# Editing an antibody Fv against a DUF1905 protein

A leucine on a loop of the target, a bacterial DUF1905 domain-containing protein, sits among the hydrophobic heavy-chain side chains of the starting antibody Fv.

Target sequence: MTNAPRRFTGTLTESGSRAFVELPFDPDDAWGPKDRHYVAGHVGGRRFRGVLDRTALGFVLPLGPAWRRDNGIVPGATIDVELVPEGPLVESLDADIATALDAAPKAGSLFRSIAPFYRKNFVRWITSAKRPETRSARIAEMVNLLATGKIER

Starting design: VH: QVQLVQSGGEVKKPGASVKVSCKASGYTSTDLFISWVRQAPGQGLEWMGWIREKFDRTKYAQKVQGRVSMTIDTHTSTANMELRSLRSDDTAVYYCAKPSGSGPVYIFDGGFAVWGQGTTVTVSS VL: DVVMTQSPLSLPVTLGQPASISCRSSQSLLGGFFPNLLSWFQQRPGQSPRRLIYKASNRDSGVPDRFSGSGSGTDFTLKISRVEAEDVGVYYCMQLSHGPATFGGGTKVEIK

The predicted pose of the binder on its target:
């Protein structure tokens, strides 16, 4: 599995008050299984950040009414889509942080599934430590918090 | 208008395979979606899986995973379901079903709008 | 998998009287991207199933208006306002809000 970008064309589909583009691939297969897939990239040539939704038929990329209005995109439009998992990614973290998360499966799984905001908060807190022993203690504390289901200090 | 016409009934021995076909009469769309449902004698409806032409995607019920294959012949708008390693408890009427239209809106609106006539498969020694 | 529980299992009715069939899901059908994907099917003796209701309350084309569906989340109901002889058969609910599709066990409607 890699975290490489995926590119496709899709059709904006509307059902009730919801509008979405279907993914032609399974993000769990492409990028590894996660409870939530937070993604970034481009939709219709415009910058995009969002989260994928799981349905009985596969994953969809929801596009909200404000975003559609602001970008002039209507149902039935063919749209170029490029998506990548939004970081911080465990595979791109400093080795001591990544190793600690990989050694703790529960903590690692939760870290990969929570919103980027919380991941950034943990990483920023750890990397702001001036002393190595403080950094090590913060890594251990993050792992313990995540292992018990907590996503903030 | 659109009808699902299934192949005729079959009698098979345990260990054999059966292939049930389901033709979408009067249908020309490129996004055929077919669900397969079976019903053992005197029993309820049991979902077996679905196949969607778009994205070349299938999903099988866990109970039959590994023994079932579903395909679509796009030239004839015909879905096929093959069940291998048959057992006596595979004796059932096998149905195909589809949404009233094409695309995800019709599938998410509950699917199963149009049903085939059913194909009786009897597995006996 | 989401378990769909129907009640009653057998429903003897008098012609011209109302009938009501209940379907309960083990998980809320509001939790998916598409809420309340709940369908009702009628299977007359010796026939294929026929969809009556989709998305909990929408009647299919050609279905008599004596059939109505209601409910949301975990509790759903199919009602027949005045039962006719042709309504004999087994009725099934089915959900598609969560994968995989799952059917209720059925309710057999019979004329007394």
């Amino acid at each position: 599995m890699t975290n490489a970008p995926r590119r496709f064309t899709g059709t904006l589909t509307e059902s009730g008050s919801r509008a979405f583009v279907e993914l032609p691939f399974d993000p769990d297969d492409a990028w590894g299984p996660k409870d939530r897939h937070y993604v970034a990239g481009h939709v219709g040539g415009r910058r995009f950040r969002g989260v994928l939704d799981r349905t009985a038929l596969g994953f969809v990329l929801p596009l909200g009414p404000a975003w559609r209005r602001d970008n002039g995109i209507v149902p039935g439009a063919t749209i170029d889509v490029e998506l990548v998992p939004e970081g911080p990614l465990v595979e791109s973290l400093d080795a001591d942080i990544a190793t600690a998360l990989d050694a703790a499966p529960k903590a690692g799984s939760l870290f990969r599934s929570i919103a980027p905001f919380y991941r950034k908060n943990f990483v920023r807190w750890i990397t702001s430590a001036k002393r190595p022993e403080t950094r090590s203690a913060r890594i251990a504390e993050m792992v313990n918090l995540l292992a018990t289901g907590k996503i903030e200090r | 208008q659109v009808q699902l016409v299934q192949s005729g009934g079959e009698v098979k021995k345990p260990g054999a395979s059966v292939k049930v076909s389901c033709k979408a009469s009067g249908y020309t769309s490129t996004d055929l979606f077919i669900s397969w449902v079976r019903q053992a004698p005197g029993q309820g409806l049991e979902w077996m899986g679905w196949i969607r032409e778009k994205f070349d995607r299938t999903k099988y019920a866990q109970k039959v995973q590994g023994r079932v294959s579903m395909t679509i012949d796009t030239h004839t708008s015909t879905a096929n379901m093959e069940l291998r390693s048959l057992r006596s408890d595979d004796t059932a009427v096998y149905y195909c079903a589809k949404p009233s239209g094409s695309g995800p809106v019709y599938i998410f609106d509950g699917g199963f709008a149009v049903w085939g006539q059913g194909t009786t498969v009897t597995v006996s020694s | 998998d989401v378990v769909m529980t129907q009640s009653p299992l057998s429903l003897p009715v008098t012609l011209g009287q109302p009938a009501s069939i209940s379907c309960r899901s083990s998980q809320s059908l509001l939790g998916g991207f598409f809420p309340n994907l709940l369908s009702w099917f009628q299977q007359r003796p010796g026939q294929s199933p026929r969809r009556l209701i989709y998305k909990a309350s929408n009647r299919d084309s050609g279905v008599p208006d004596r059939f109505s569906g209601s409910g949301s989340g975990t509790d759903f109901t199919l009602k027949i306002s005045r039962v006719e002889a042709e309504d004999v058969g087994v009725y099934y609910c089915m959900q598609l809000s969560h994968g995989p599709a799952t059917f209720g066990g059925g309710t057999k409607v019979e004329i007394k």

All structures and binding effects here are computed by a predictive model, not measured. Numbering runs sequentially along each chain, without an antibody numbering scheme.

The leucine is target L57. Nearby target strands present aromatic F20 and charged R18, E22 and D53. The starting design is the first running best.

## Variant 1

The edits are heavy-chain R52H and F108S with light-chain F33R and F34N. R52 forms a salt bridge with target E22, and the phenylalanines all rest against target F20.

Probably, this set leaves the binder holding the target far less tightly, and it is dropped. No reliable pose emerges, so a cost from stripping hydrophobic cover off F20 is only a guess.

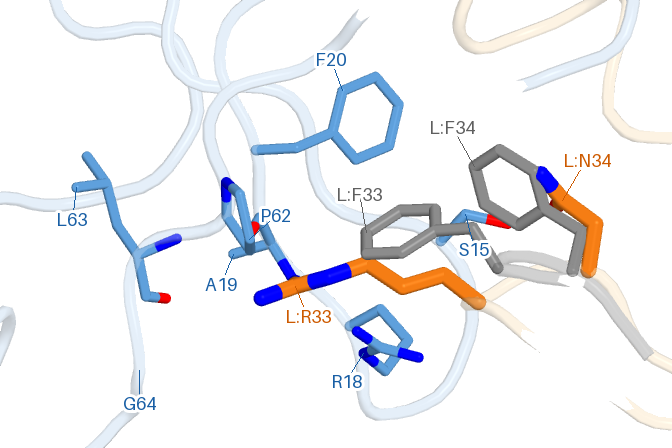
Light-chain F33R and F34N are overlaid on the earlier pose, with old side chains gray, new ones orange and target residues, including R18, F20 and P62, blue. In every panel, a dashed line is a polar contact in that particular model; the description keeps to bonds found in a majority of the models.

## Variant 2

Heavy-chain I107V shortens a CDR-H3 side chain lying against target L57. As modeled, it appears to leave binding essentially unaffected and is not kept. Valine still reaches L57, so the extra methyl group seems dispensable.

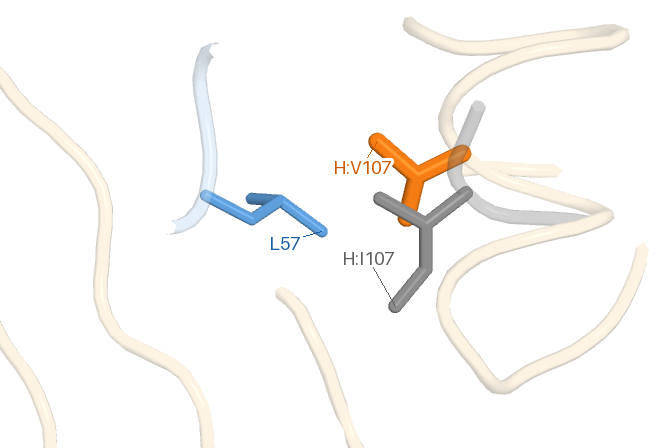
Heavy-chain I107V is shown with target L57.

## Variant 3

Heavy-chain F33R, F55Y and D109S accompany light-chain F34L. On the target, F33 contacts L57, F55 covers E22 and P24, D109 grazes S15, and F34 meets F20 and T55.

Predicted engagement of the target wanes, and the starting design stays. R33 pairs with target E22, but Y55 retains only P24 and L34 merely brushes R18. The new salt bridge may not repay the lost packing.

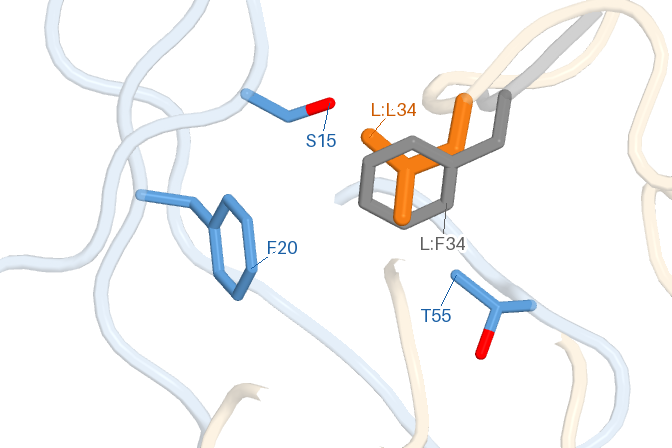
Light-chain F34L is shown with target S15, F20 and T55.

## Variant 4

This variant combines heavy-chain F33Y, R57Y and D109S with light-chain F33N. The old heavy-chain residues respectively touch target L57, hydrogen-bond to the L23 and L57 backbone, and graze S15. Light-chain F33 spans a target patch including R18, F20 and D53.

The change is predicted to be roughly affinity-neutral and is not kept. Y33 still meets target L57, Y57 lies along target P24 to D26, and N33 hydrogen-bonds to target R18 and D53. Polar bonds plausibly offset the lost light-chain ring.

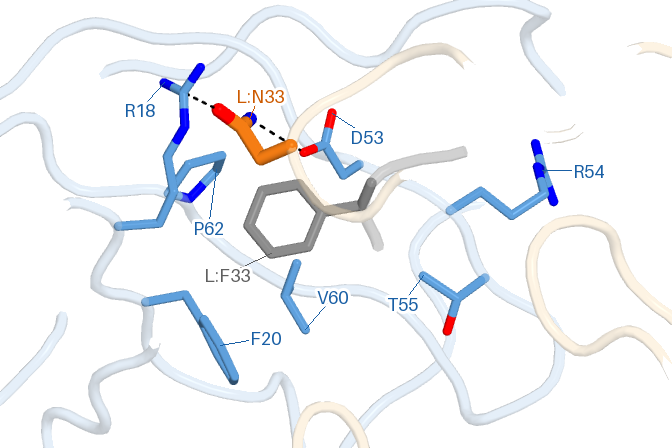
Light-chain F33N is shown with target R18, F20, D53 and P62.

## Variant 5

Heavy-chain F108L replaces a CDR-H3 ring that contacts target F20, T55 and L57. The edit probably tightens binding in the model, and this variant becomes the running best.

L108 touches target S15 instead, while light-chain F33 and L96 gain backbone hydrogen bonds to target D53 and A56. The smaller side chain may let neighboring loops settle closer.

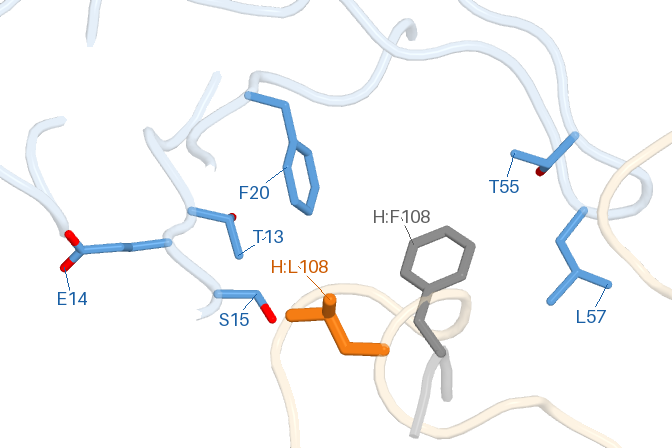
Heavy-chain F108L is shown with target S15, F20, T55 and L57.

## Variant 6

Heavy-chain F55I and K59L alter CDR-H2, where F55 covers target E22 and P24 and K59 just reaches target D26. The modeled pair appears to impair binding severely and is discarded.

I55 holds only P24, and L59 has no lasting contact. Losing either the ring or a positive charge beside this acidic surface could be responsible.

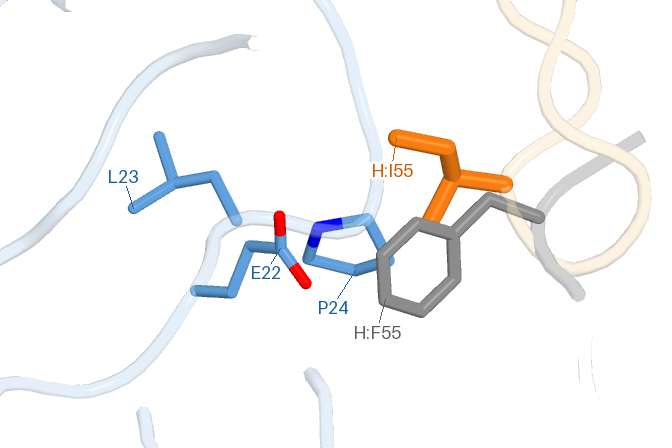
Heavy-chain F55I is shown with target E22, L23 and P24.

## Variant 7

Heavy-chain F33Y and F55R join light-chain F33A and P35Y. The old heavy-chain rings touch target L57, E22 and P24. Light-chain F33 covers the patch around target F20, and P35 skims target R18.

Predicted engagement falls sharply, so the running best stands. The complex is too uncertain to read contacts from, and no single edit can be blamed.

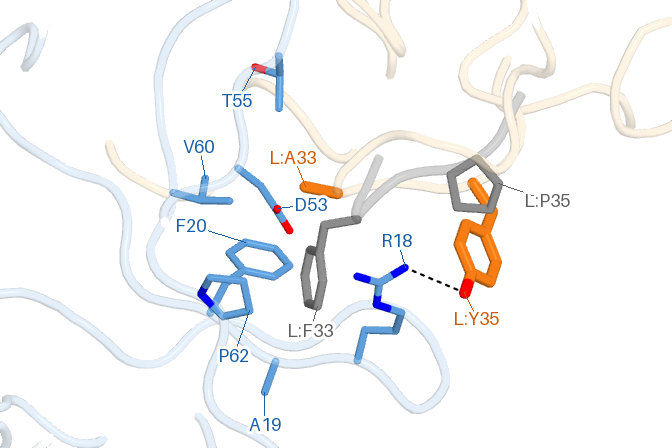
Light-chain F33A and P35Y are shown with target R18, F20, D53 and P62.

## Variant 8

Light-chain G32I adds a side chain where CDR-L1 only brushes target D53. The change is computed to be about affinity-neutral and is not adopted.

I32 reaches target R36 and V51, and its backbone bonds to D53. Light-chain F34 meanwhile leaves target F20, so gains and losses may cancel.

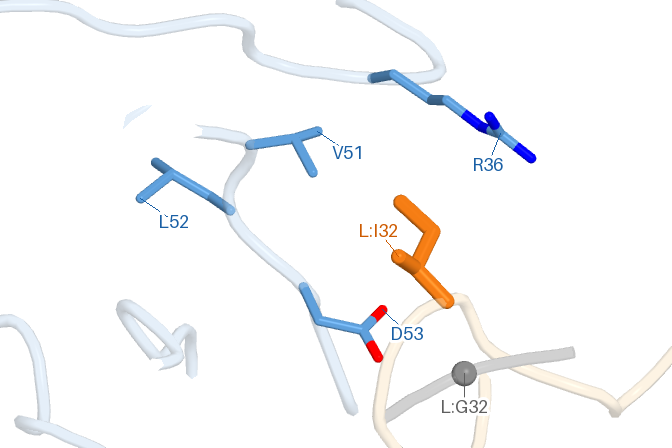
Light-chain G32I is shown with target R36, V51 and D53.

## Variant 9

The edits are heavy-chain R52Y, Y106W and L108N with light-chain F33N. On the target, R52 pairs with E22, Y106 grazes L57, L108 touches S15, and F33 covers the F20 patch.

Binding is expected to stay about as tight, and the edits are set aside. Y52 hydrogen-bonds to target E22, N108 to target S15, and N33 to target R18 and D53, while W106 meets target L57 and G58. These polar partners apparently accept hydrogen bonds in place of the earlier contacts.

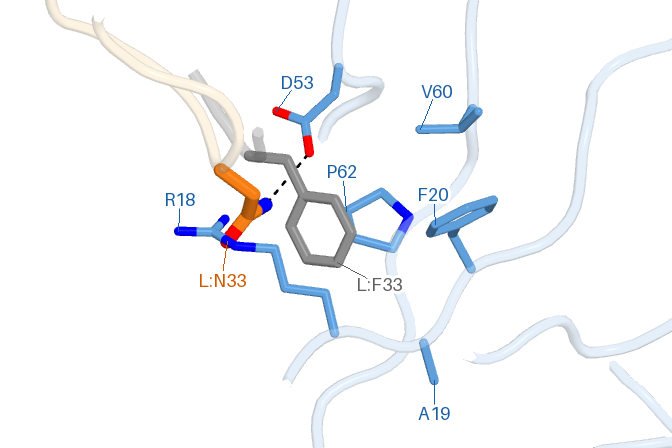
Light-chain F33N is shown with target R18, F20 and D53.

## Variant 10

Heavy-chain F55M and R57I replace residues lying against target E22 and P24, and F25 and D26, respectively. The modeled pair appears to impair binding and is dropped.

Both new side chains touch target P24, and I57 keeps F25, but neither reaches E22 or D26. Aliphatic groups may suit this acidic stretch poorly.

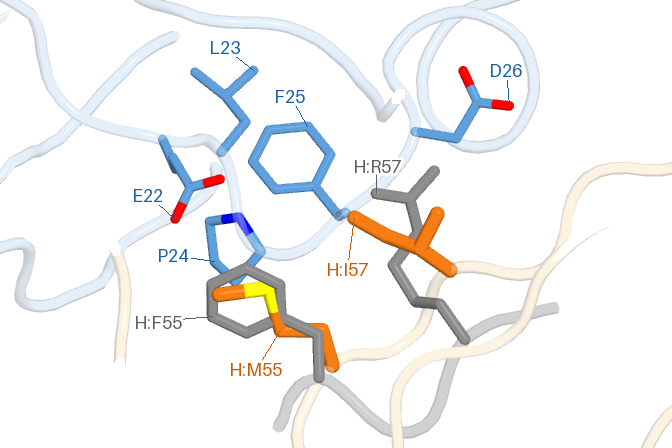
Heavy-chain R57I and F55M are shown with target E22 through D26.

## Variant 11

Light-chain L37H changes a CDR-L1 residue resting on target T55. Computed engagement weakens, so leucine stays.

Histidine makes no stable contact, and light-chain F33 loses its backbone bond to target D53. Leucine likely both covers the T55 methyl group and helps position the loop.

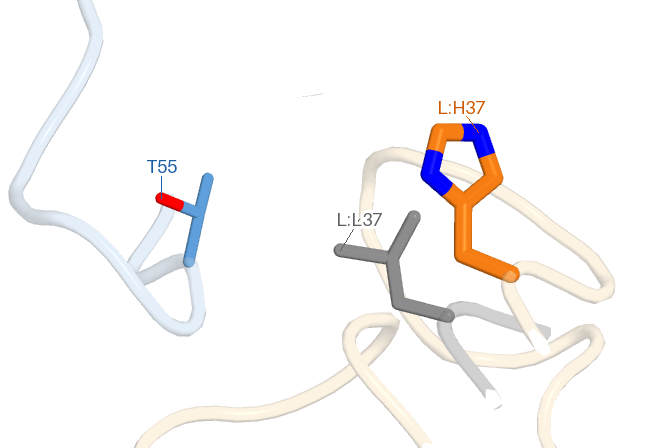
Light-chain L37H is shown with target T55.

## Variant 12

Light-chain F34L removes a ring touching target F20, T55 and V60. The change is predicted to be near affinity-neutral and is not kept.

L34 contacts target R18 and T55 and bonds to D53 through its backbone. An aromatic ring seems unnecessary here, at least in this background.

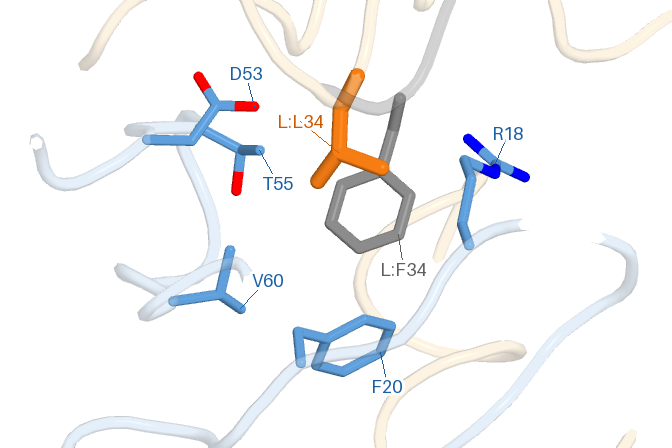
Light-chain F34L is shown with target R18, F20, D53 and T55.

## Variant 13

Heavy-chain W50K comes with light-chain F33V. W50 donates a hydrogen bond to the target A56 backbone, while F33 covers target F20 and makes backbone bonds to R18 and D53.

Probably, the modeled binder holds about as tightly, and the running best is unchanged. K50 and V33 preserve those hydrogen bonds, which may matter more than the rings.

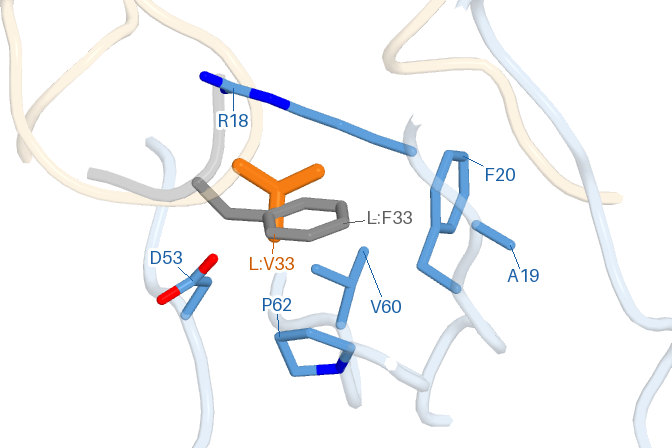
Light-chain F33V is shown with target R18, F20, D53 and P62.

## Variant 14

Light-chain G32I is paired with light-chain L96A. G32 skims target D53, and L96 in CDR-L3 lies against target A56 and L57, with a backbone bond to A56. The modeled pair appears to enhance binding, and both edits enter the running best.

I32 meets target R36, A96 keeps the backbone bond, and heavy-chain I107 gains one to target T55. Since G32I alone is about neutral, trimming L96 seems to help, by itself or together with I32, perhaps by easing crowding.

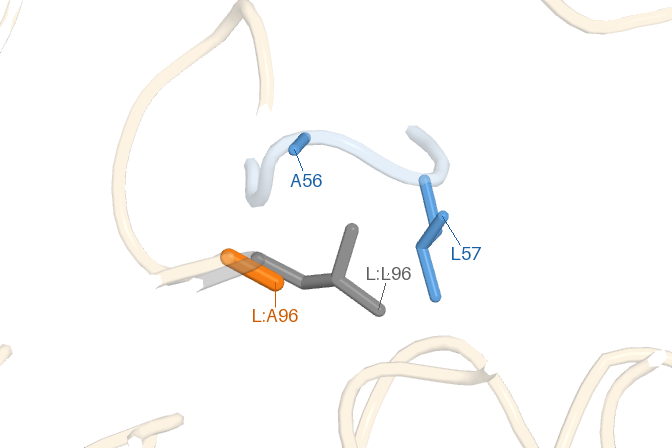
Light-chain L96A is shown with target A56 and L57.

## Variant 15

Heavy-chain G110Q and light-chain F33W enlarge residues that respectively graze target L57 and cover the target F20 patch. Predicted engagement wanes steeply, and neither edit is kept.

Q110 touches L57 and W33 stays on the patch, but the backbone bond to target R18 disappears. Heavy-chain P104 also leaves target T13, F20 and E22. Added bulk at either position may displace CDR-H3.

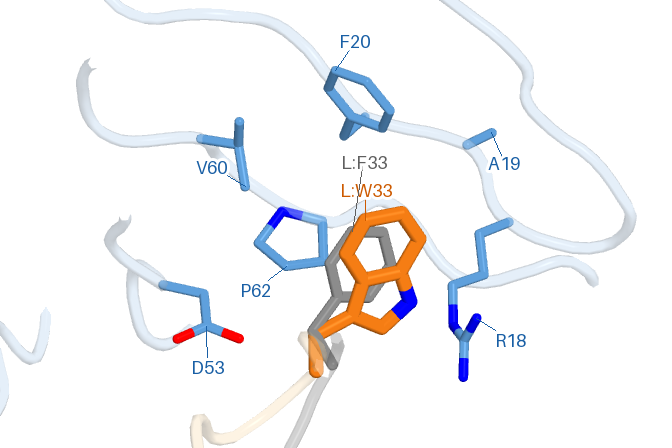
Light-chain F33W is shown with target R18, F20, D53 and P62.

## Variant 16

Light-chain S97Y replaces a CDR-L3 serine in faint contact with target R54, T55 and A56. The change is computed to be roughly affinity-neutral and is not adopted.

Y97 hydrogen-bonds to target D53 and the A56 backbone and leans on R54. Heavy-chain I107 and L108 lose contacts, possibly cancelling the gain.

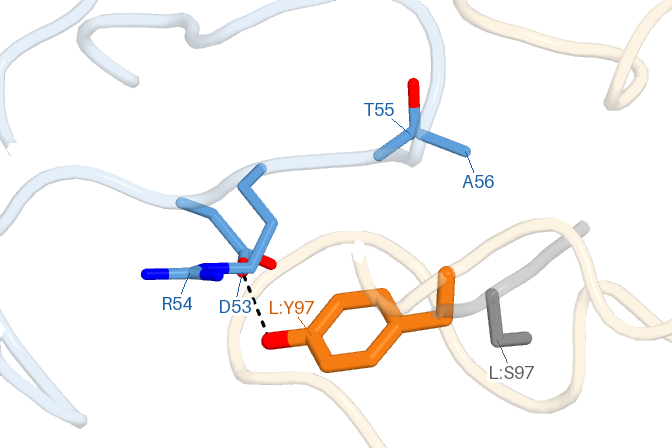
Light-chain S97Y is shown with target D53 through A56.

## Variant 17

Heavy-chain D109E joins light-chain F33I, S97Y and H98Y. D109 has no persistent contact, F33 covers the target F20 patch, and S97 and H98 lightly touch the target loop around A56.

The set is predicted to leave the binder holding more tightly, and this variant becomes the running best. The longer E109 forms a salt bridge with target R18, and I33 preserves the backbone bonds to target R18 and D53. Y97 bonds to D53, and both tyrosines lie against target R54. Heavy-chain K54 and K59 gain salt bridges to target E22 and D29. Better charge pairing may contribute, but no edit can be credited individually.

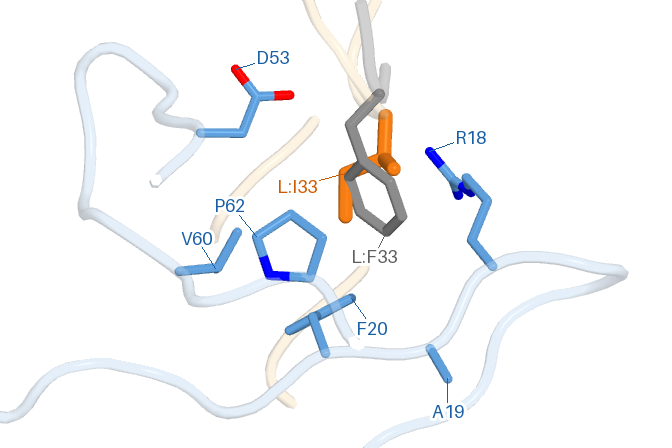
Light-chain F33I is shown with target R18, F20, D53 and P62.

## The final design

Variant 17 is the overall best, with a confidently modeled interface and far better predicted binding than the start. It carries heavy-chain F108L and D109E and light-chain G32I, F33I, L96A, S97Y and H98Y.

Final design: VH: QVQLVQSGGEVKKPGASVKVSCKASGYTSTDLFISWVRQAPGQGLEWMGWIREKFDRTKYAQKVQGRVSMTIDTHTSTANMELRSLRSDDTAVYYCAKPSGSGPVYILEGGFAVWGQGTTVTVSS VL: DVVMTQSPLSLPVTLGQPASISCRSSQSLLGIIFPNLLSWFQQRPGQSPRRLIYKASNRDSGVPDRFSGSGSGTDFTLKISRVEAEDVGVYYCMQAYYGPATFGGGTKVEIK

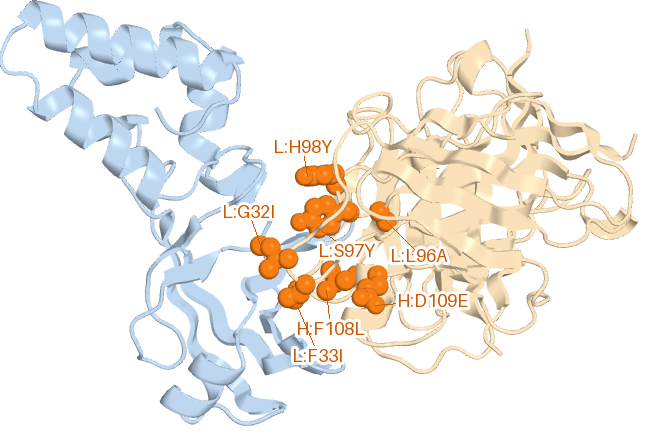
The final complex shows the target in pale blue, the binder in pale orange and side chains that differ from the start as orange spheres.

## What this target wants

The predictions favor hydrophobic cover on target F20 and L57, edged by complementary charges. Heavy-chain F33 and W50 cover L57, while heavy-chain P104 and L108 and light-chain I33 and F34 gather around F20. Leucine over phenylalanine at heavy-chain 108 is the only gain from a lone edit.

Heavy-chain R52, K54 and K59 supply positive charge for target E22, D26 and D29, and heavy-chain E109 answers target R18. In the light chain, the favored design has medium-sized residues at 32 and 33, a small one at 96 and tyrosines at 97 and 98, with backbone bonds to target R18, D53 and A56.

The predictions disfavor histidine in place of light-chain L37. They also caution against replacing heavy-chain F55, enlarging heavy-chain G110, or placing arginine, alanine or tryptophan at light-chain 33, although those edits appear only in combinations.